# Designing a helical minibinder against a Nitrosomonas DUF3293 protein

A phenylalanine on a surface loop is the landmark of this site on the DUF3293 domain-containing protein from Nitrosomonas. Every structure and outcome here was computed by a model, with nothing measured in the laboratory.

Target sequence: MILNNSEISPDLVTNYCRTVYQVGIGVDALNLHIDQYSKPLQELLVLKNVSNAVIVSAYNPFSQIQSHERNLTAHAALLEILRRDTVSIIESKNIDPSGFWADEKSICVFGMNIVTARALGRQFSQNAVVWIGCDAAPRIVLLR

Starting binder, 86 residues: DAEQLLEMLERLVNIQRAYQQGDPEAGEKLRLPVYYLRRNQGMSPEALARLGEDPSLSPEERERFRQYSQEFRSAEEDLAAYLARQ

Computed backbone of the complex, before any changes:
Amino acid sequence: MILNNSEISPDLVTNYCRTVYQVGIGVDALNLHIDQYSKPLQELLVLKNVSNAVIVSAYNPFSQIQSHERNLTAHAALLEILRRDTVSIIESKNIDPSGFWADEKSICVFGMNIVTARALGRQFSQNAVVWIGCDAAPRIVLLR
Amino acid sequence: DAEQLLEMLERLVNIQRAYQQGDPEAGEKLRLPVYYLRRNQGMSPEALARLGEDPSLSPEERERFRQYSQEFRSAEEDLAAYLARQ
């Protein structure tokens, strides 16, 4: 039996930390990096009049690969939940700079508190969410 | 999902090819994919060879897994050689 312990492996955490979190589409997209202050992100928080945000993905639950169709269905379900709430969102994309993992669709949700953000990530069986506090420096928050 | 796993294996081979062609960054790029496939997906040359004989897969999928069994072994050898030089 191959050991795939549910506690999040250091290799996966390393990968989450090197991932580029691209918020938005096109030339104005912000490329965010874990633990790095982003002035454009800070300006975006001010523009939206919020002090925090979270990036959440529904792709590949527990980092187990699944079909593109299932990933897109899960992403649509996440969007449906967020549309029912009065929250500001921006579509985002998680990009693996090595090219090994395919791009993951994600959503940057503005003004969501950390308790709700953790619950949302767990609802979609994610190992982690990307938390953005008022210092505009994204951080990995492990959910397990 | 067999198709997603095959796509990941193809991407691993592309990284390995860059390493074999002398890209200095490609050796380190092999580390996490090889560890992920081993630890998170339970892949080995032997496991891939077994998938190459799995009757629940299409003949095309079985052939691709048989090919990747040898390619994954080669990628592990290249990673080991890279790490020995660090």
């Amino acid at each position: 039996m191959i050991l795939n312990n549910s506690e999040i492996s250091p290799d996966l955490v390393t990968n989450y930390c090197r991932t580029v979190y691209q918020v938005g589409i096109g030339v104005d997209a912000l490329n965010l990096h874990i633990d790095q202050y982003s002035k454009p992100l800070q300006e975006l928080l001010v523009l939206k009049n919020v002090s925090n945000a979270v990036i959440v993905s529904a792709y590949n639950p527990f980092s187990q690969i699944q079909s593109h169709e299932r990933n897109l269905t899960a992403h649509a379900a996440l969007l449906e939940i967020l549309r029912r709430d009065t929250v500001s969102i921006i579509e985002s994309k998680n990009i693996d700079p090595s090219g090994f993992w395919a791009d993951e669709k994600s959503i940057c949700v503005f003004g969501m508190n950390i308790v709700t953000a953790r619950a949302l990530g767990r609802q979609f069986s994610q190992n982690a969410v990307v938390w953005i506090g008022c210092d505009a420096a994204p951080r990995i928050v492990l959910l397990r | 999902d067999a198709e997603q796993l095959l796509e990941m294996l193809e991407r691993l081979v592309n990284i390995q090819r860059a390493y074999q062609q002398g890209d200095p960054e490609a050796g380190e790029k092999l580390r996490l994919p090889v560890y992920y496939l081993r630890r998170n997906q339970g892949m080995s040359p032997e496991a891939l060879a077994r998938l190459g004989e799995d009757p629940s897969l299409s003949p095309e999928e079985r052939e691709r897994f048989r090919q990747y069994s040898q390619e994954f072994r080669s990628a592990e050898e290249d990673l080991a050689a890279y790490l020995a030089r660090q």

The target's F100 and W101 lay against the binder's first two helices, flanked by a target loop carrying I65 and a target helix carrying D11 and R18. Each candidate was compared with the reference, the best design up to that point. Swap positions always belong to the binder.

## 1. Positions 12 and 36

The first candidate combined L to Y at position 12 with Y to F at position 36. Both old residues touched target F100; the tyrosine also met target L12 and W101 and hydrogen-bonded to the S63 backbone. The pair was expected to hurt badly, and no reliable pose emerged. Crowding at 12 or the missing hydroxyl at 36 could explain this.

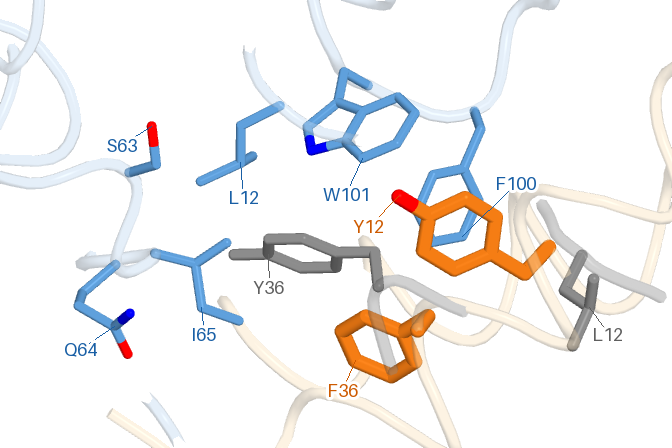
Y to F at 36 and L to Y at 12, overlaid on the earlier pose near target S63, F100 and W101, with old side chains gray, new ones orange and target residues blue. Each close-up shows one of several predicted models, with close polar atoms joined by dashes; the text counts only contacts that most of the models share.

## 2. Position 33

P to S at position 33 replaced a proline resting against target F100. Binding became less likely, by the model, and the pose was uncertain. Proline's ring probably gave the phenylalanine a nonpolar surface that serine could not.

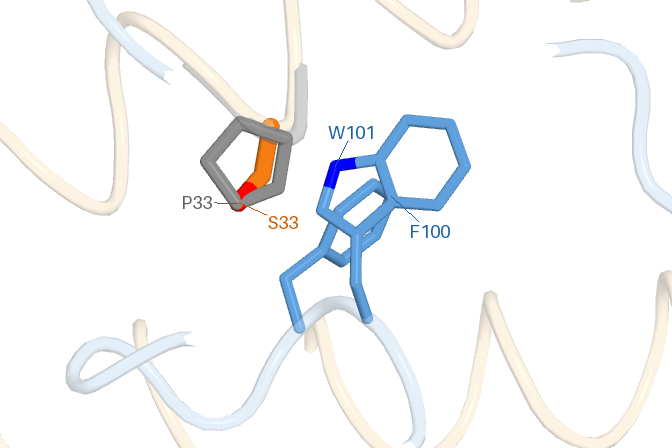
P to S at 33, near target F100 and W101.

## 3. Positions 12 and 36

L to I at position 12 accompanied Y to L at position 36, again altering residues that touched target F100. The model rated this candidate far less likely to bind and could not place it firmly. Leucine lacks tyrosine's reach and hydroxyl, though the isoleucine may also have contributed.

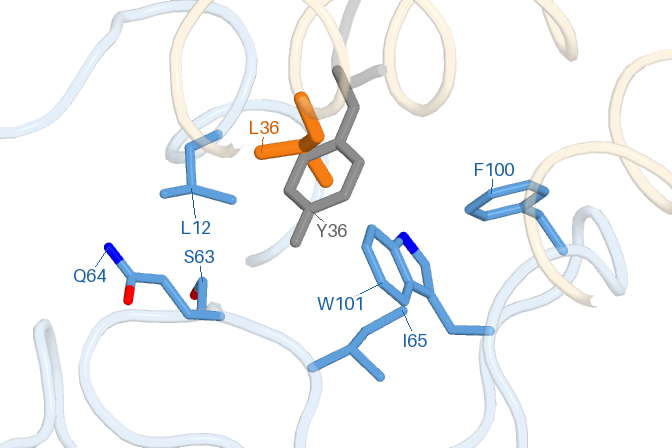
Y to L at 36, near target S63, F100 and W101.

## 4. Position 1

D to Y at position 1 changed a terminal residue that grazed target I65 and Q66. Predicted binding hardly moved, so the reference stayed. The tyrosine settled against I65 while binder Q4 lost that contact, perhaps an even trade.

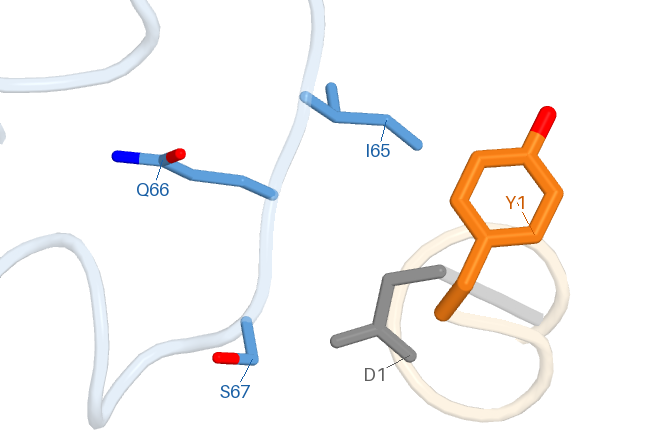
D to Y at 1, near target I65, Q66 and S67.

## 5. Positions 5 and 8

L to Q at position 5, which had no lasting target contact, came with M to I at position 8, which touched target I65, F100 and W101. Together they were expected to hurt, and the pose became unreliable. Branched isoleucine may have fitted poorly where flexible methionine bridged both target loops.

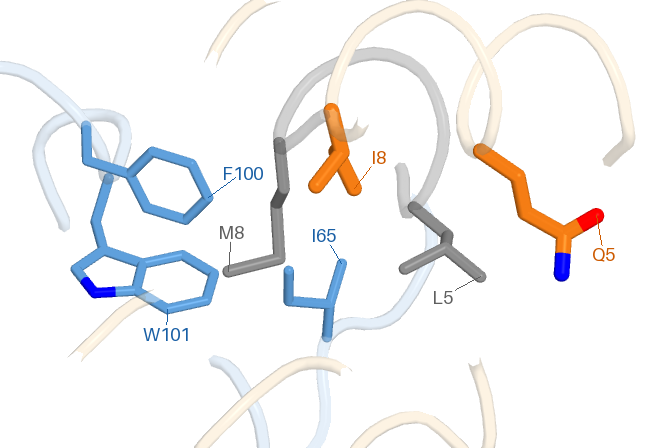
M to I at 8 and L to Q at 5, near target I65, F100 and W101.

## 6. Position 5

L to I at position 5 tested that noncontacting leucine alone. The candidate was about as likely to bind, by the model, and was not kept. Isoleucine likewise found no lasting partner, which probably explains the tolerance.

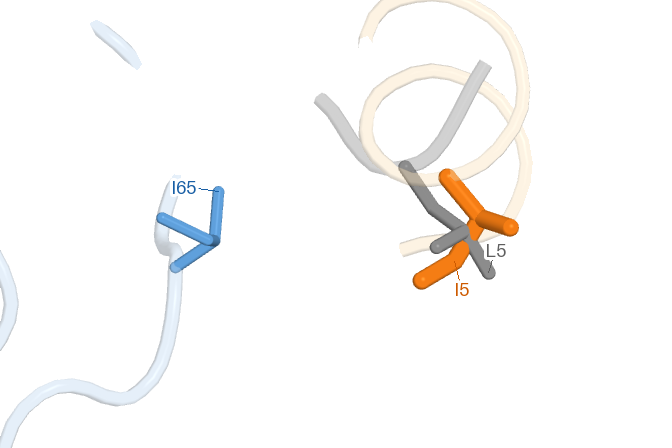
L to I at 5, with target I65.

## 7. Positions 32 and 75

L to I at position 32 was paired with A to I at position 75. The leucine touched target D11, R18 and W101; the alanine made no consistent target contact. The pair was expected to help greatly and became the reference. I32 kept those partners and added target T14 and N15, suggesting a closer fit against the helix. I75 stayed off the target, but an indirect contribution could not be excluded.

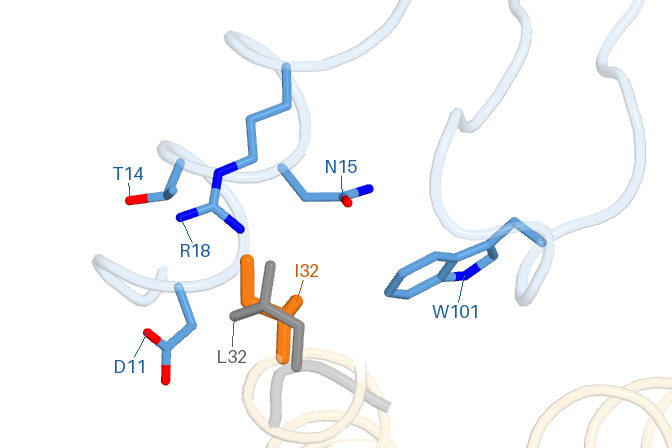
L to I at 32, near target D11, T14, N15, R18 and W101.

## 8. Positions 7 and 36

E to A at position 7 removed a glancing contact with target H68, while Y to Q at position 36 removed the ring beside target F100 and W101. Binding was much less likely, by the model, with no dependable pose. Glutamine can hydrogen-bond, but probably could not replace the aromatic packing.

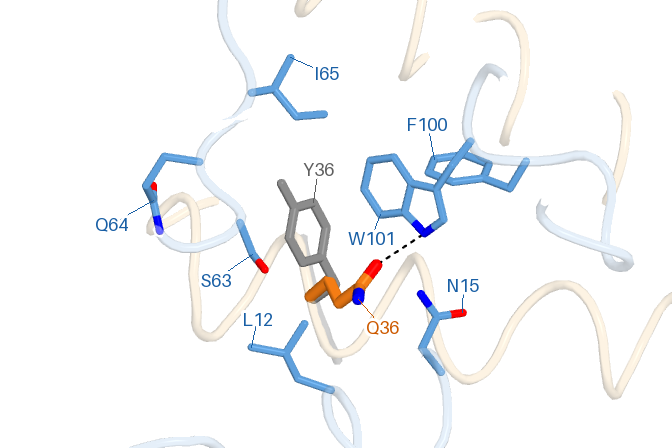
Y to Q at 36, near target L12, S63, F100 and W101.

## 9. Positions 15 and 37

I to Y at position 15 and L to Q at position 37 replaced residues lining target F100. A large loss in binding was predicted, and the pose was unresolved. Added bulk at 15 or polarity at 37 may have disrupted the phenylalanine's pocket.

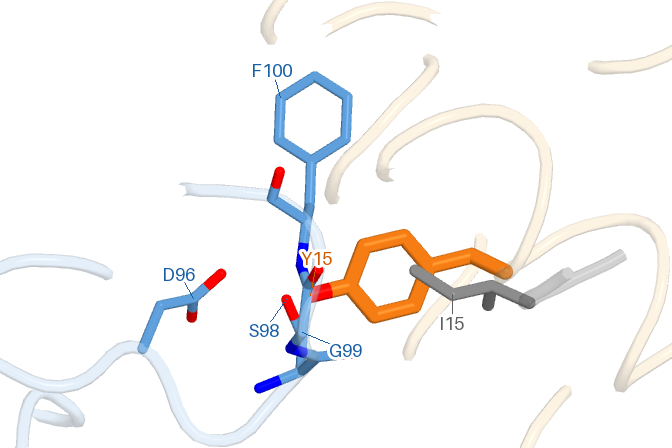
I to Y at 15, overlaid on the earlier pose near target S98, G99 and F100.

## 10. Positions 1 and 40

D to M at position 1 came with N to D at position 40. In the reference, D1 touched target S67, and N40 brushed target L12 and Q64. This candidate was more likely to bind, by the model, and both swaps were carried forward. M1 and binder Q41 now lay against target I65, while D40 only skimmed target S9, L12 and Q64. Better coverage of I65 was a plausible reason, though neither swap was isolated.

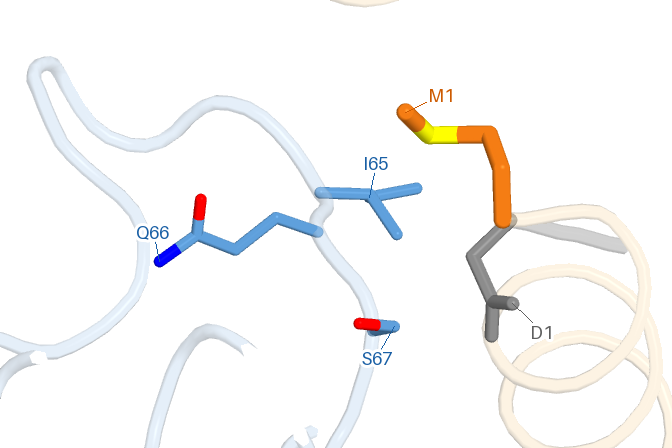
D to M at 1, near target I65, Q66 and S67.

## 11. Positions 11 and 32

R to V at position 11 joined I to Q at position 32. The arginine hydrogen-bonded to the target's F100 backbone and touched F100 and A102; the isoleucine met target D11, T14, N15 and W101. These swaps were expected to hurt severely. V11 touched target G99 and F100 without the hydrogen bond, and Q32 bonded to the D11 backbone but left T14 and W101. Binder L12 and K29 also lost contact with the F100 loop. New contacts with target Q64 and I65 apparently could not compensate.

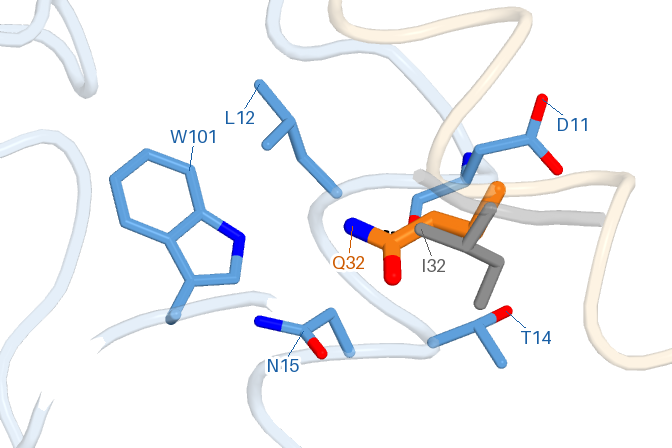
I to Q at 32, near target D11, T14, N15 and W101.

## 12. Positions 33 and 41

P to N at position 33 altered the proline beside target F100, and Q to M at position 41 replaced a glutamine that hydrogen-bonded to target Q64 and touched I65. The model judged binding far less likely and gave no trustworthy pose. As with serine, polarity at 33 was suspect, but methionine also gave up glutamine's hydrogen bond.

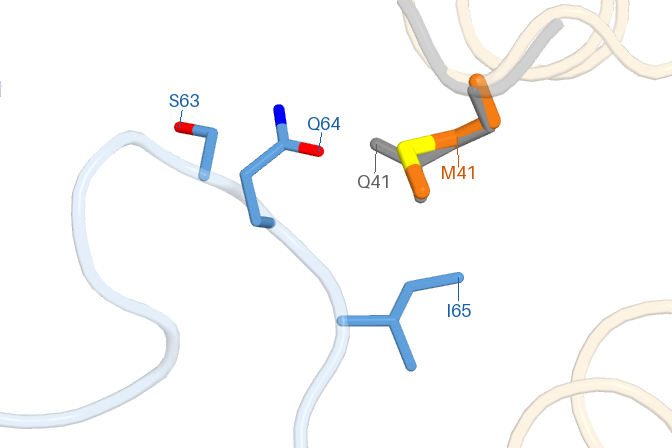
Q to M at 41, overlaid on the earlier pose near target S63, Q64 and I65.

## 13. Positions 32 and 41

I to H at position 32, against the target helix and W101, was combined with Q to F at position 41, beside target Q64 and I65. The combination was expected to do serious harm, and its placement was uncertain. Either rigid ring might have been awkward to accommodate.

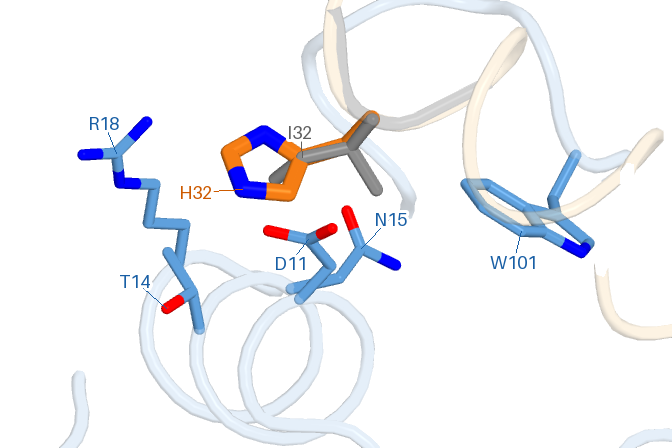
I to H at 32, overlaid on the earlier pose near target D11, N15 and W101.

## 14. Positions 4 and 15

Q to Y at position 4 accompanied I to Y at position 15. The glutamine touched target I65 and hydrogen-bonded to the Q66 backbone; the isoleucine now only grazed target S98 and F100. Predicted binding fell sharply. Y4 kept I65 but bonded to the target's A102 backbone instead, and Y15 remained marginal. Binder D40 and Q41 gained hydrogen bonds, yet binder R11, L12 and K29 lost contacts along the F100 loop, which may have mattered more.

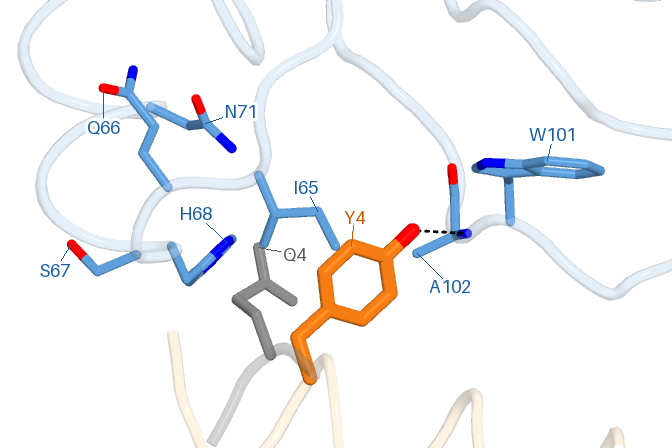
Q to Y at 4, near target I65, Q66 and A102.

## 15. Positions 36 and 41

Y to T at position 36 and Q to I at position 41 replaced the hydrogen-bonding partners of target S63 and Q64, respectively. By the model, the candidate was much less likely to bind, and it had no settled pose. Threonine was probably too short to stand in for tyrosine, and isoleucine's side chain cannot hydrogen-bond.

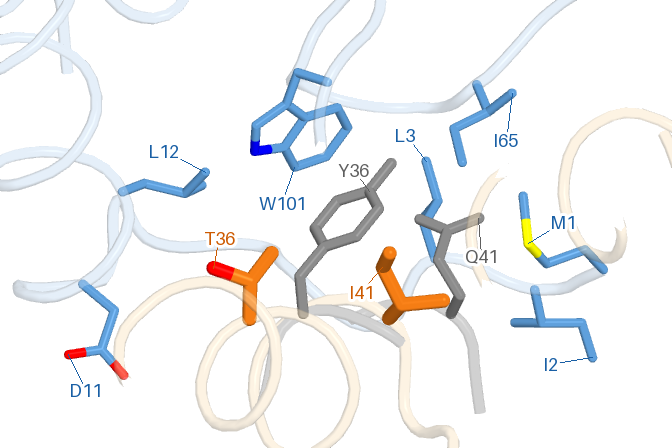
Y to T at 36 and Q to I at 41, near target L12, I65 and W101.

## 16. Positions 15 and 37

I to L at position 15, lightly touching target F100, came with L to Y at position 37, packed against it. The swaps were expected to hurt heavily and left the pose in doubt. Tyrosine may have intruded on the space F100 needed, though the leucine's role was not separated.

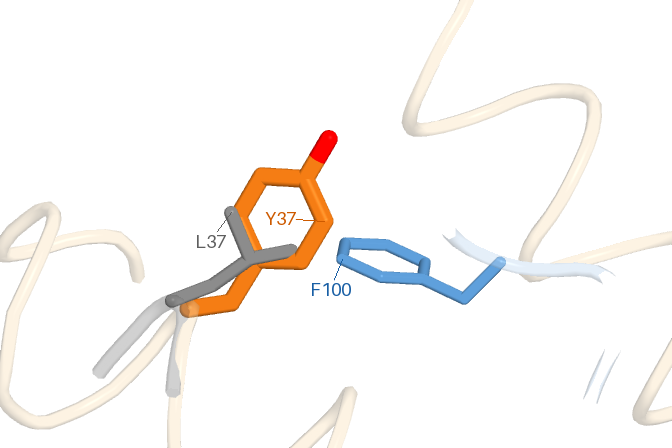
L to Y at 37, with target F100.

## 17. Position 35

Y to S at position 35 shortened a side chain resting on target D11. This was expected to help, and the candidate became the reference. Serine kept the contact and added a hydrogen bond to D11, suggesting that a small donor suited the carboxylate better than a bulky ring. Binder D40 and Q41 also gained backbone hydrogen bonds with target Q64 and S63, respectively.

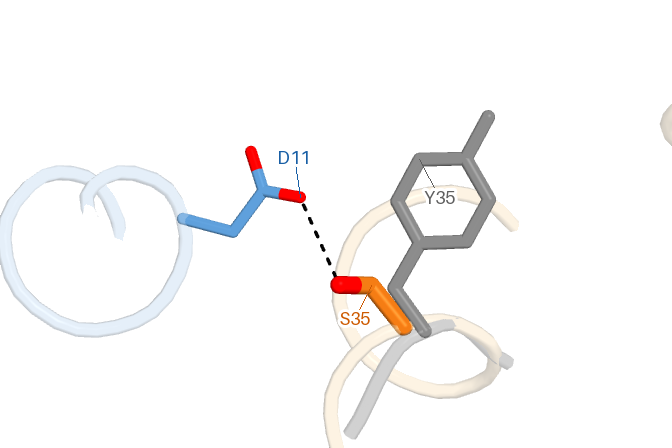
Y to S at 35, with target D11.

## 18. Positions 29 and 31

K to I at position 29 was paired with R to H at position 31. The lysine touched target S98; the arginine formed a salt bridge with target D11 while lying near the like-charged R18. Binding was less likely, by the model, so the reference stood. I29 only brushed S98 and R18, and H31 held D11 through just a hydrogen bond. Binder Q4 and I15 also lost their links to target Q66 and F100. These losses probably outweighed any relief from repulsion.

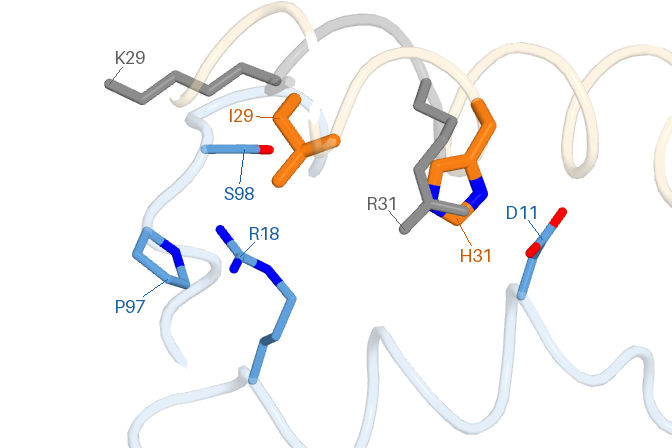
K to I at 29 and R to H at 31, near target D11, R18 and S98.

## What the predictions favor

Candidate 17 was the best overall, carrying M1, I32, S35, D40 and I75. It was far more likely to bind than the starting design, by the model, and its predicted interface was confident.

Final binder: MAEQLLEMLERLVNIQRAYQQGDPEAGEKLRIPVSYLRRDQGMSPEALARLGEDPSLSPEERERFRQYSQEFRSIEEDLAAYLARQ

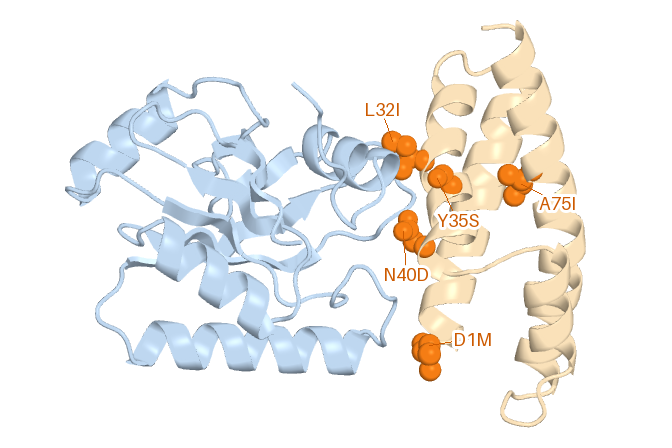
The final complex, with the target pale blue, the binder pale orange and side chains that differ from the start as orange spheres.

The predictions favored enclosing target F100 with nonpolar side chains at binder positions 8, 12, 15, 33 and 37, while binder R11 bonded to its backbone. Binder Y36 combined aromatic packing with a hydrogen bond to target S63, and every candidate replacing it fared far worse, though always alongside another swap.

Against the target helix, the favored arrangement was a branched hydrophobe at binder position 32, a small donor at 35 and arginine at 31 for target D11, with binder E28 pairing with target R18. Along the target's I65 loop, binder Q4 and Q41 supplied both packing and hydrogen bonds. Positions 1 and 5 tolerated the single swaps tried.

Largely on evidence from paired swaps, the predictions argued against new aromatic bulk or polar replacements around target F100, polar residues at binder position 32, and giving up hydrogen bonding at binder position 41.